# An antibody Fv against an HMA domain-containing protein

The target was a heavy-metal-associated (HMA) domain-containing protein from Bacillota, possibly a single domain of it. The site was a glutamate-rich surface spanning helices, strands and loops.

Target sequence: MICVSCPIKQDFIIEQLEKYEGEDCQFKFVEKKGIKMKFSVNIEDKEKAIAAAKRIIKATEIGSVLYFQVTEE

Starting Fv: VH: QVQLQQSGAEVKKPGESLKISCEASGYNVIYHYIGWVRQMPGKGLEWMGIILLYSGATRYSPPFQGQVTITADRSITTAYLEWSSLKASDTAMYYCARDPWDYDGKEPVPWGQGTLVTVSS VL: DIQMTQSPDSLAVSLGERATINCESSQTLNLKNSKLNQLAWYQQKPGQPPKLLISWASKRASGVPDRFSGSGSGTSFTLTISSLQAEDVAVYYCQQYFRYPLTFGQGTRLEIK

Structure prediction before any mutation:
């Protein structure tokens, strides 16, 4: 599991990770609580999943200006 | 702890509309994906599509794209399967189920009990 | 789309003996950099909804007896019942959840010999 922490644009973040169909990982939204959004991933290497989540979000116009954290749960 | 409760059996005629429901109950159910599965009499399981209750985002299996509509009402944590015009070939058992992707829920989420739809003239 | 083919279509096994059901996918069910295979096994008894037995190819669902085991990777997967019980008479399905659309195998009917 990985966790994205961001107080705003949460529905946008969830949608970007959910629709991602790359070859490096897939994300499944689990729940959100406060500023934290939890995602299940289909790879064992959580460092790679964290890097992918950051890249996907930052590649968008909205995400490029967000302050957010991605951590392993 | 999460449970899926489906609406009751339906007997319909060809050409009629129908909307069947799957209500999710339990902890954090609005974040669940709910899938619909058809089983025609004496046949195997066919995945029809899936919906995320939180966002209403859907995916369909190609044979069902444009043939049915999957929707949700997240305020009552309910997914729907809808036909605008039923055919006799729509006669089947319809299940809702949580997708098998393992996440925080360590307990298996039971499938819904099924909704038998019978379409005959 | 990923096709799932089970074998055999049906089998009969004596009580207490081993039952083996195979499932083959038309494509691999894991990412290149992952050992996680996105394959599930279900049991369906007459008049009942399917019940999840195995996820991720080998992870037994909660409450499933340990005589049920899953194995395999890539495109070839196996469900094994190590000591068949009378209550195991059912139809068994594999399902891939690696790529949309999700797909089931055609099912395998298991009976007591």
């Amino acid at each position: 599991m990985i966790c994205v922490s961001c107080p705003i644009k949460q529905d946008f973040i969830i949608e970007q990770l959910e629709k991602y169909e790359g070859e490096d990982c897939q994300f499944k939204f689990v729940e959100k609580k406060g500023i934290k959004m939890k995602f299940s991933v289909n790879i064992e290497d959580k460092e790679k999943a964290i890097a992918a989540a950051k890249r996907i979000i930052k590649a968008t116009e909205i995400g490029s200006v967000l302050y957010f954290q991605v951590t392993e749960e | 702890q999460v449970q899926l409760q489906q609406s009751g059996a339906e007997v319909k005629k060809p050409g009629e509309s129908l909307k069947i429901s799957c209500e999710a109950s339990g902890y954090n159910v609005i974040y669940h994906y709910i899938g619909w599965v058809r089983q025609m009499p004496g046949k195997g399981l066919e995945w029809m599509g899936i919906i995320l209750l939180y966002s209403g985002a859907t995916r369909y299996s190609p044979p069902f794209q444009g043939q049915v509509t999957i929707t949700a009402d997240r305020s009552i944590t309910t997914a729907y399967l809808e036909w605008s015009s039923l055919k006799a070939s729509d006669t089947a058992m319809y299940y809702c189920a949580r997708d098998p992707w393992d996440y925080d829920g360590k307990e298996p989420v039971p499938w819904g009990q099924g909704t038998l739809v019978t379409v005959s003239s | 789309d990923i096709q799932m083919t089970q074998s055999p279509d049906s089998l009969a096994v004596s009580l207490g003996e081993r039952a083996t059901i195979n499932c083959e996918s038309s494509q691999t069910l894991n990412l290149k950099n992952s050992k996680l295979n996105q394959l599930a096994w279900y049991q369906q008894k007459p008049g009942q909804p399917p019940k999840l037995l195995i996820s991720w190819a080998s992870k037994r669902a909660s409450g499933v007896p340990d005589r049920f085991s899953g194995s395999g990777s890539g495109t070839s997967f196996t469900l094994t019942i190590s000591s068949l019980q009378a209550e195991d008479v059912a139809v068994y399905y594999c399902q891939q959840y690696f790529r949309y659309p999700l797909t089931f195998g055609q099912g395998t009917r298991l009976e007591i010999k």

All structures and outcomes here came from prediction rather than measurement. Binder residues carry H: or L: for the heavy or light chain, each numbered sequentially, while target residues have no prefix. Each variant was compared with its parent, the best design up to that point.

## 1. H:Tyr54

H:tyrosine 54, which hydrogen-bonded to Asp11 and Lys32 and lay against Ile14 and Phe29, was swapped to tryptophan. The variant was predicted to bind less tightly and was dropped. The indole touched Asp11 and Glu15 but made neither hydrogen bond, suggesting that tyrosine's hydroxyl and smaller ring fitted better between helix and strand.

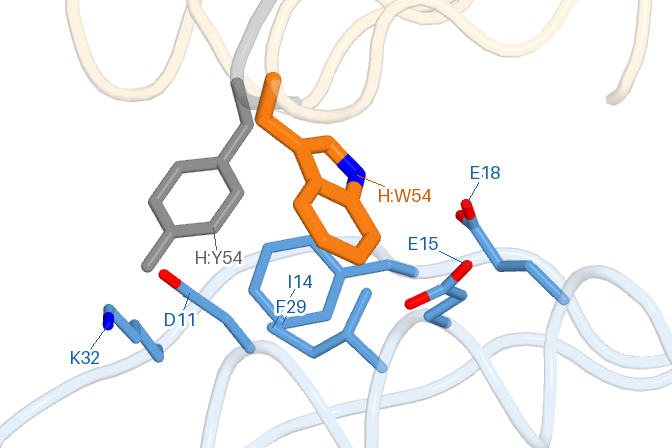
H:tyrosine 54 (gray) to tryptophan (orange), with target residues including Asp11, Glu15 and Lys32 in blue. Throughout, dashed lines are the polar contacts of just the one model drawn; the text counts only contacts that most of the models share.

## 2. H:Tyr33

The swap of H:tyrosine 33 to leucine replaced a side chain that hydrogen-bonded to Glu18 and rested on Lys28. Predicted binding was greatly weakened relative to the parent, which was retained. No reliable binding geometry emerged, perhaps because leucine offered these charged residues no polar partner.

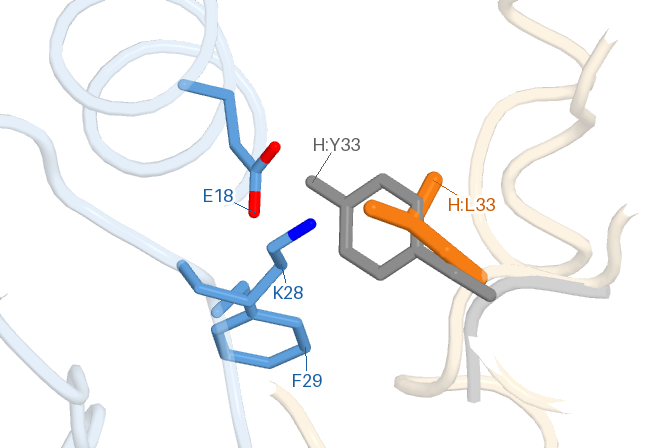
H:tyrosine 33 to leucine, overlaid on the parent's pose beside Glu18, Lys28 and Phe29.

## 3. H:Tyr103

H:tyrosine 103, lying against Val30, was changed to arginine. Calculations indicated that this strongly favored complex formation, and the variant became the parent. Arginine kept the contact and added a hydrogen bond to the Val30 backbone. Its long, cationic side chain probably suited both backbone carbonyls and the generally acidic site.

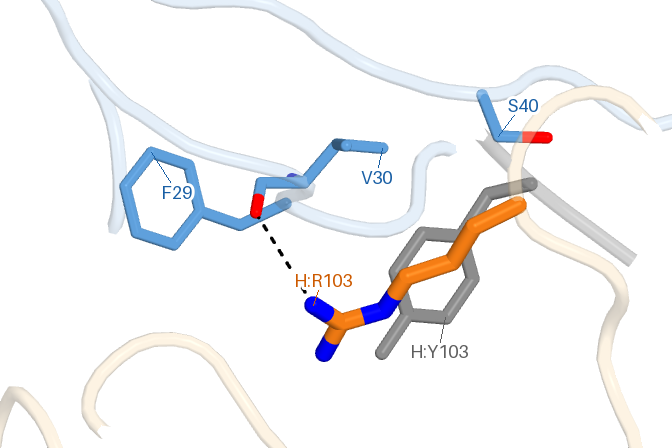
H:tyrosine 103 to arginine, with Phe29, Val30 and Ser40.

## 4. H:Tyr33 and L:Tyr100

This variant paired H:tyrosine 33 to serine with L:tyrosine 100 to phenylalanine. The former had engaged Glu18, Lys28 and Phe29, and the latter had hydrogen-bonded to Lys28. The pair was expected to loosen binding and was discarded. Serine made no lasting contact, while phenylalanine only grazed Glu18, Glu21 and Lys28. Lost hydrogen bonds at either position could have been responsible.

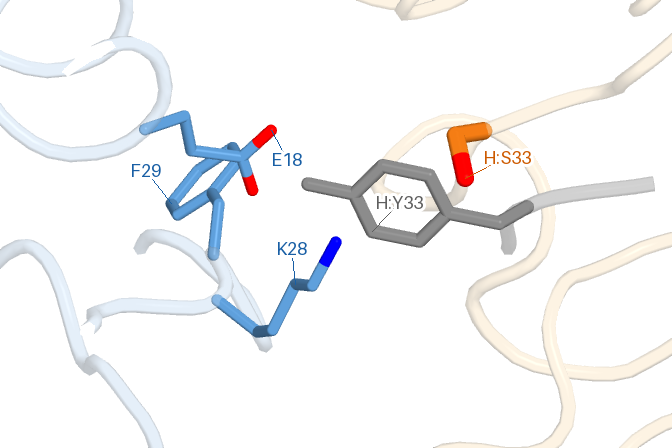
H:tyrosine 33 to serine, with Glu18, Lys28 and Phe29.

## 5. L:Leu31

L:leucine 31, in contact with Glu23, Cys25 and Asn42, was swapped to proline. Modelled binding improved on the parent, and the swap was kept. Proline sat against Asn42 and Ile43, and neighboring L:Lys32 gained a backbone-to-backbone hydrogen bond with Glu23. The rigid ring may have held CDR-L1 in a suitable shape.

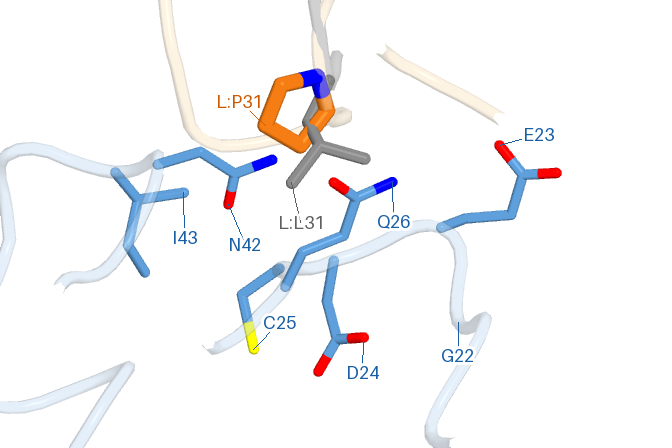
L:leucine 31 to proline, with Glu23, Cys25, Asn42 and Ile43.

## 6. L:Tyr100

L:tyrosine 100, a hydrogen-bond partner of Lys28, was changed to glutamine. Complex formation was computed to be strongly disfavored, so tyrosine stayed. The variant could not be placed on the target with confidence. Glutamine can also form hydrogen bonds, so the ring's reach or bulk probably mattered.

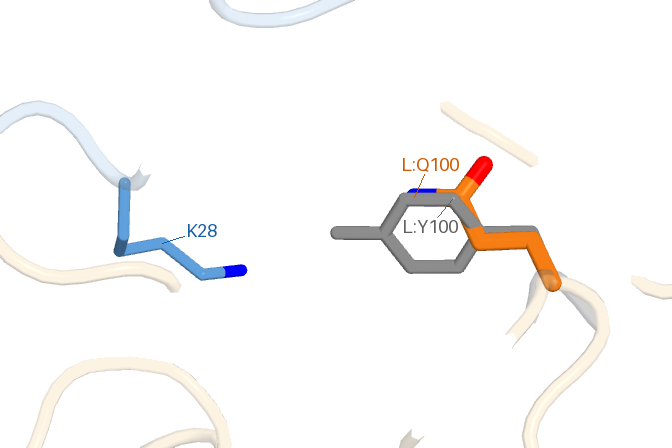
L:tyrosine 100 to glutamine, overlaid on the parent's pose beside Lys28.

## 7. H:Tyr33, H:Ser55 and L:Gln38

Three swaps came together: H:tyrosine 33 to arginine, H:serine 55 to threonine and L:glutamine 38 to asparagine. Tyrosine had engaged Glu18, Lys28 and Phe29, serine had no stable partner, and glutamine had hydrogen-bonded to Asn42. The variant was predicted to bind about as tightly as the parent and was not adopted.

Arginine formed a salt bridge with Glu18, threonine touched Asp11, and asparagine bonded to Gln26 and Asn42. These gains were possibly offset because arginine approached the like-charged Lys28, H:Asp99 lost its salt bridge to that lysine, and H:Tyr54 lost its bond to Asp11.

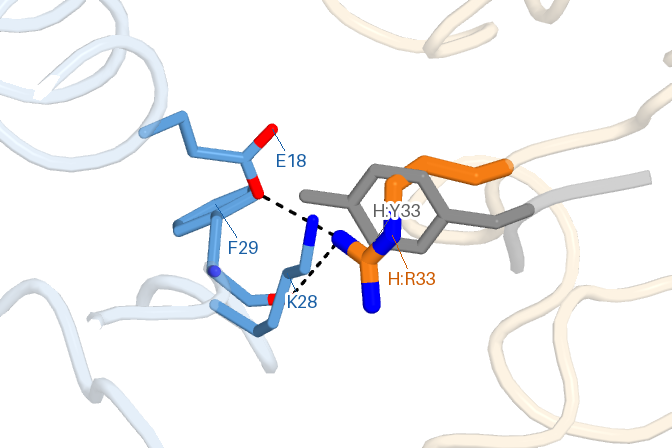
H:tyrosine 33 to arginine, with Glu18, Lys28 and Phe29.

## 8. H:Ser55

H:serine 55 to threonine was next tried alone, at a position without lasting target contact. Predicted binding weakened relative to the parent, which stood. Threonine merely brushed Asp11, H:Tyr54 again lost its bond to that residue, and H:Trp101 lost packing against Ser40. The added methyl group apparently disturbed existing contacts for little return.

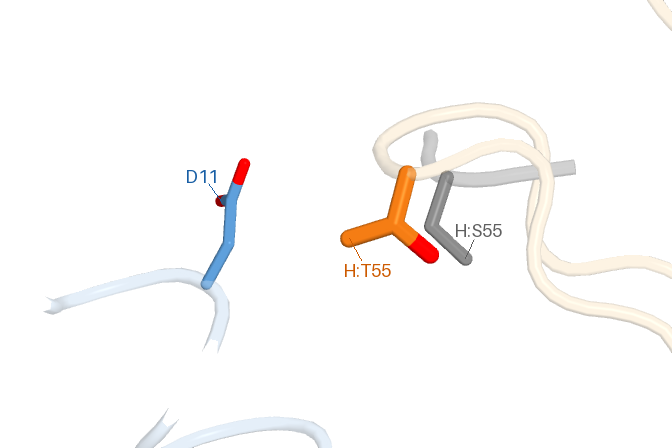
H:serine 55 to threonine, beside Asp11.

## 9. H:Arg103

H:arginine 103, which lay on Val30 and hydrogen-bonded to its backbone and, through its own backbone, to Ser40, was swapped to glutamine. Calculations indicated that this strongly disfavored the complex, and arginine was retained. Glutamine bonded only to the Val41 backbone, suggesting that a neutral donor could not replace arginine's charge or reach.

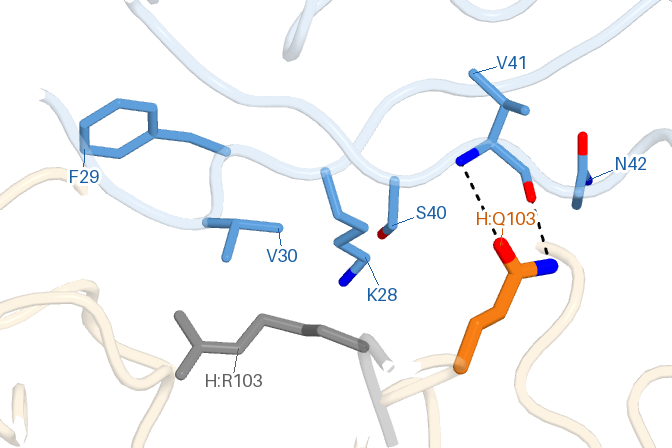
H:arginine 103 to glutamine, with Val30, Ser40 and Val41.

## 10. H:Arg103, H:Asp104 and L:Pro31

This variant combined H:arginine 103 to tyrosine, H:aspartate 104 to glutamate and L:proline 31 to leucine. Arginine had held Val30 and Ser40, aspartate had grazed Met1, and proline had rested on Asn42 and Ile43. Binding was expected to be looser, and none was kept.

Tyrosine touched Met1, Val30 and Ser40 without hydrogen bonds, and glutamate found no stable partner. Leucine returned to Glu23 and Cys25 as L:Lys32 lost its backbone bond. Undoing two earlier gains was the likely cause.

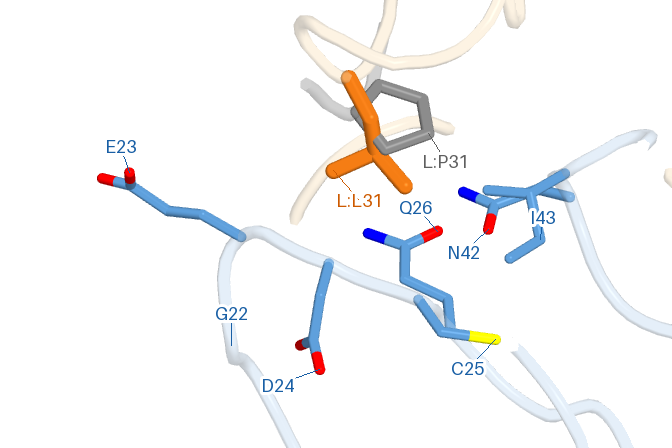
L:proline 31 to leucine, with Glu23, Cys25, Asn42 and Ile43.

## 11. H:Leu52

H:leucine 52, which only skimmed Phe29, was changed to serine. Computed binding was essentially unchanged, and the parent stayed. Serine made no persistent contact, so this position seemed to contribute little in that setting.

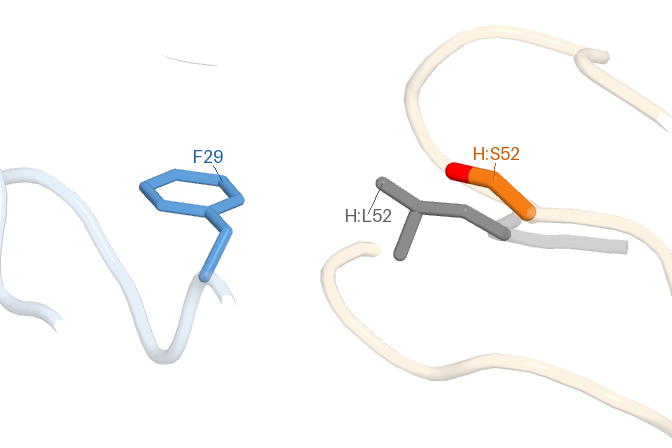
H:leucine 52 to serine, beside Phe29.

## 12. H:Tyr33, H:Ala57 and L:Tyr97

H:tyrosine 33 to arginine was joined by H:alanine 57 to tyrosine and L:tyrosine 97 to phenylalanine. Of the old residues, only H:Tyr33 had consistently met the target, at Glu18, Lys28 and Phe29. The combination was calculated to favor complex formation and became the parent.

Arginine again bridged to Glu18, the new tyrosine lay along Glu15, Glu18 and Lys19, and phenylalanine grazed Gln26. As in variant 7, the bonds from H:Asp99 to Lys28 and from H:Tyr54 to Asp11 disappeared. Broader coverage of the helix by H:Tyr57 plausibly distinguished the two variants, although no swap was isolated.

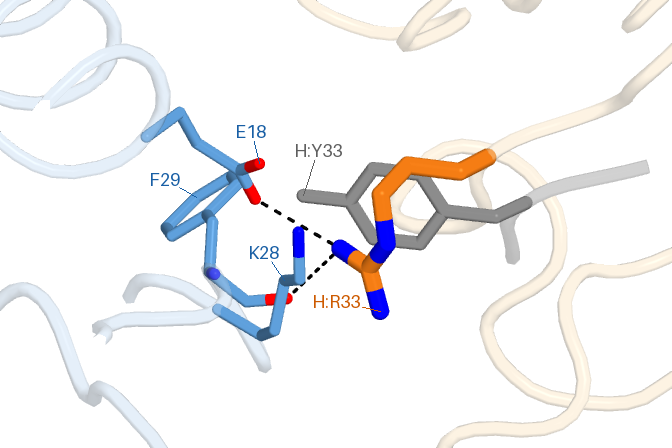
H:tyrosine 33 to arginine, near Glu18, Lys28 and Phe29.

## 13. H:Arg59, L:Asn33 and L:Tyr100

The swaps were H:arginine 59 to histidine, L:asparagine 33 to phenylalanine and L:tyrosine 100 to glutamine. The old residues had supplied, respectively, a salt bridge to Glu21 and hydrogen bonds to the Asp24 backbone and Lys28. The variant was predicted to bind less tightly and was set aside. Histidine lost touch with the target, phenylalanine lay against Asp24 and Lys48, and glutamine met Glu21. This packing probably failed to repay the lost polar bonds.

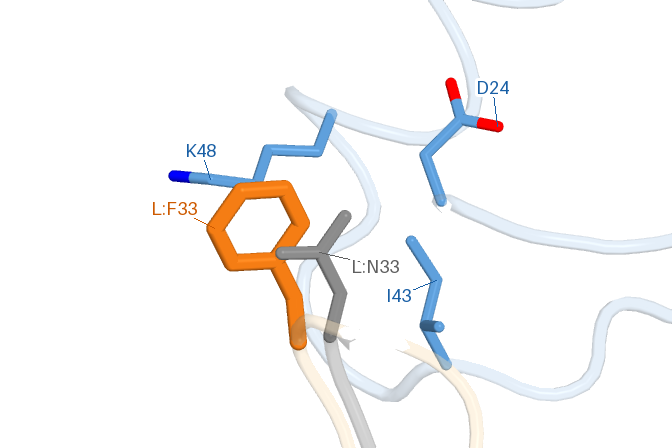
L:asparagine 33 to phenylalanine, with Asp24, Ile43 and Lys48.

## 14. L:Pro31, L:Ser34 and L:Arg99

This variant carried L:proline 31 to histidine, L:serine 34 to aspartate and L:arginine 99 to histidine. Proline and serine had engaged Asn42 and Ile43, while arginine had bonded to the backbones of Glu21 and Gly22. Modelled binding fell far below that of the parent, which was retained.

L:His31 made extensive contacts from Glu23 to Cys25 and with Asn42 and Ile43, but L:His99 held none. Aspartate bonded to the Glu44 backbone while approaching its negative charge. Making the binder more negative against acidic loops may have outweighed the new contacts, though the individual effects were not separable.

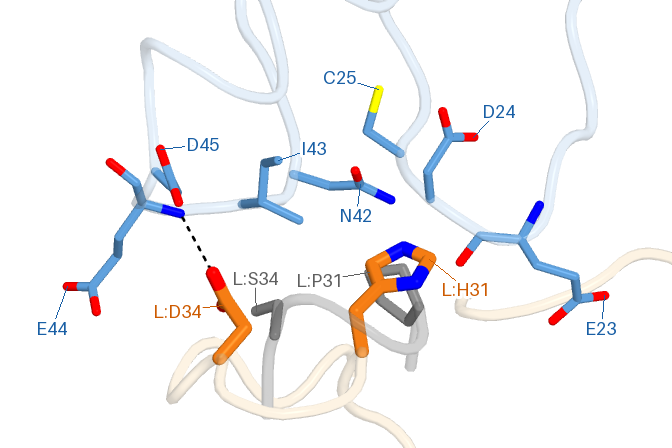
L:proline 31 to histidine and L:serine 34 to aspartate, with Glu23, Asn42, Ile43 and Glu44.

## 15. H:Ser55 and L:Leu102

H:serine 55 to threonine was paired with L:leucine 102 to tryptophan. Neither old residue had a stable target contact. Calculations indicated that the pair favored complex formation, and both were carried forward.

Threonine now nestled against Asp11, Ile14 and Glu15, hydrogen-bonding to Glu15. Tryptophan only brushed Lys28, and the charge of H:Arg33 no longer crowded that lysine. Given variant 8, any benefit from threonine probably depended on the tryptophan or on the swaps inherited from variant 12.

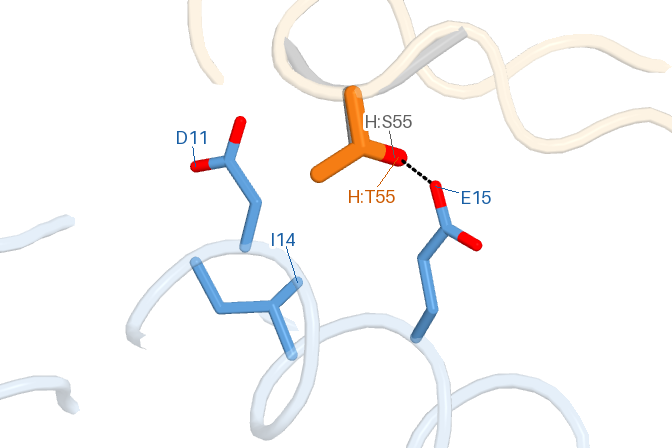
H:serine 55 to threonine, with Asp11, Ile14 and Glu15.

## 16. L:Leu36

L:leucine 36, resting on Asn42, was swapped to isoleucine. The variant was expected to bind about as tightly, so the parent remained. Isoleucine shifted to Ile43, H:Leu52 gained contact with Phe29, and H:Arg103 and L:Ser34 lost bonds to the target backbone. These shifts did not clearly explain the even result.

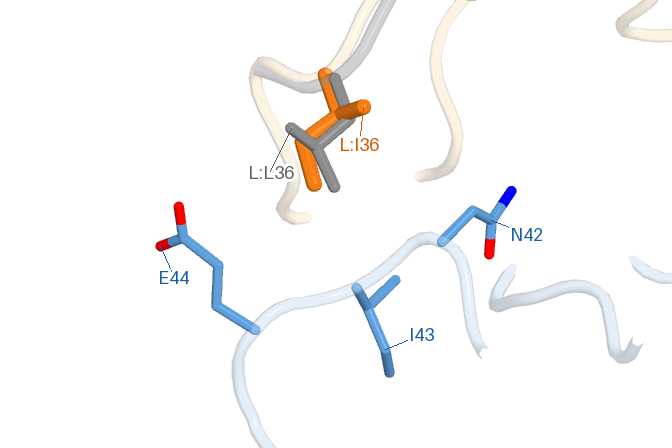
L:leucine 36 to isoleucine, with Asn42, Ile43 and Glu44.

## The resulting design

Variant 15 was the best overall, with a confidently modelled interface and far better predicted binding than the starting Fv.

Final Fv: VH: QVQLQQSGAEVKKPGESLKISCEASGYNVIYHRIGWVRQMPGKGLEWMGIILLYTGYTRYSPPFQGQVTITADRSITTAYLEWSSLKASDTAMYYCARDPWDRDGKEPVPWGQGTLVTVSS VL: DIQMTQSPDSLAVSLGERATINCESSQTLNPKNSKLNQLAWYQQKPGQPPKLLISWASKRASGVPDRFSGSGSGTSFTLTISSLQAEDVAVYYCQQFFRYPWTFGQGTRLEIK

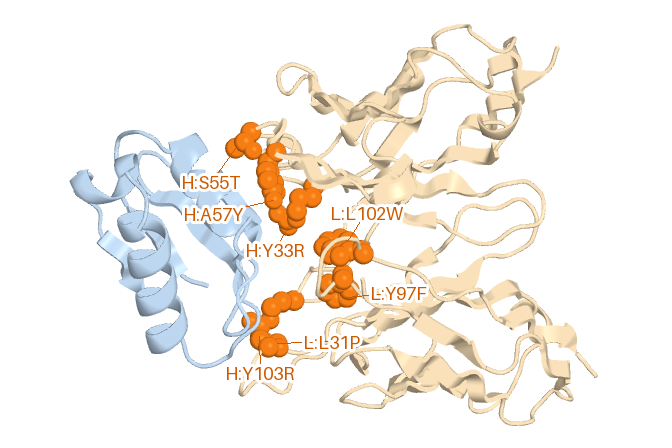
The final complex, with the target pale blue, the binder pale orange and side chains differing from the start as orange spheres.

## What the target wanted

Along the strands, the predictions favored arginine at H:103, within reach of the target backbone, beside the broad aromatic contacts of the unvaried H:Tyr31 and H:Trp101. At the loop containing Asn42 and Ile43, they favored a rigid proline at L:31.

Against the helix, they favored tyrosine at H:54 and a long polar partner for Glu18 at H:33, either tyrosine or arginine. H:Arg33, H:Tyr57 and L:Phe97 were supported only as a group, as were H:Thr55 and L:Trp102. Tyrosine remained preferred at L:100, whereas H:52 and L:36 tolerated the swaps tried.

The predictions disfavored leucine at H:33, tryptophan at H:54 and glutamine at H:103 or L:100. Less certainly, combined swaps argued against serine at H:33, removing the arginines facing Glu21 and Gly22, or placing an acid beside Glu44.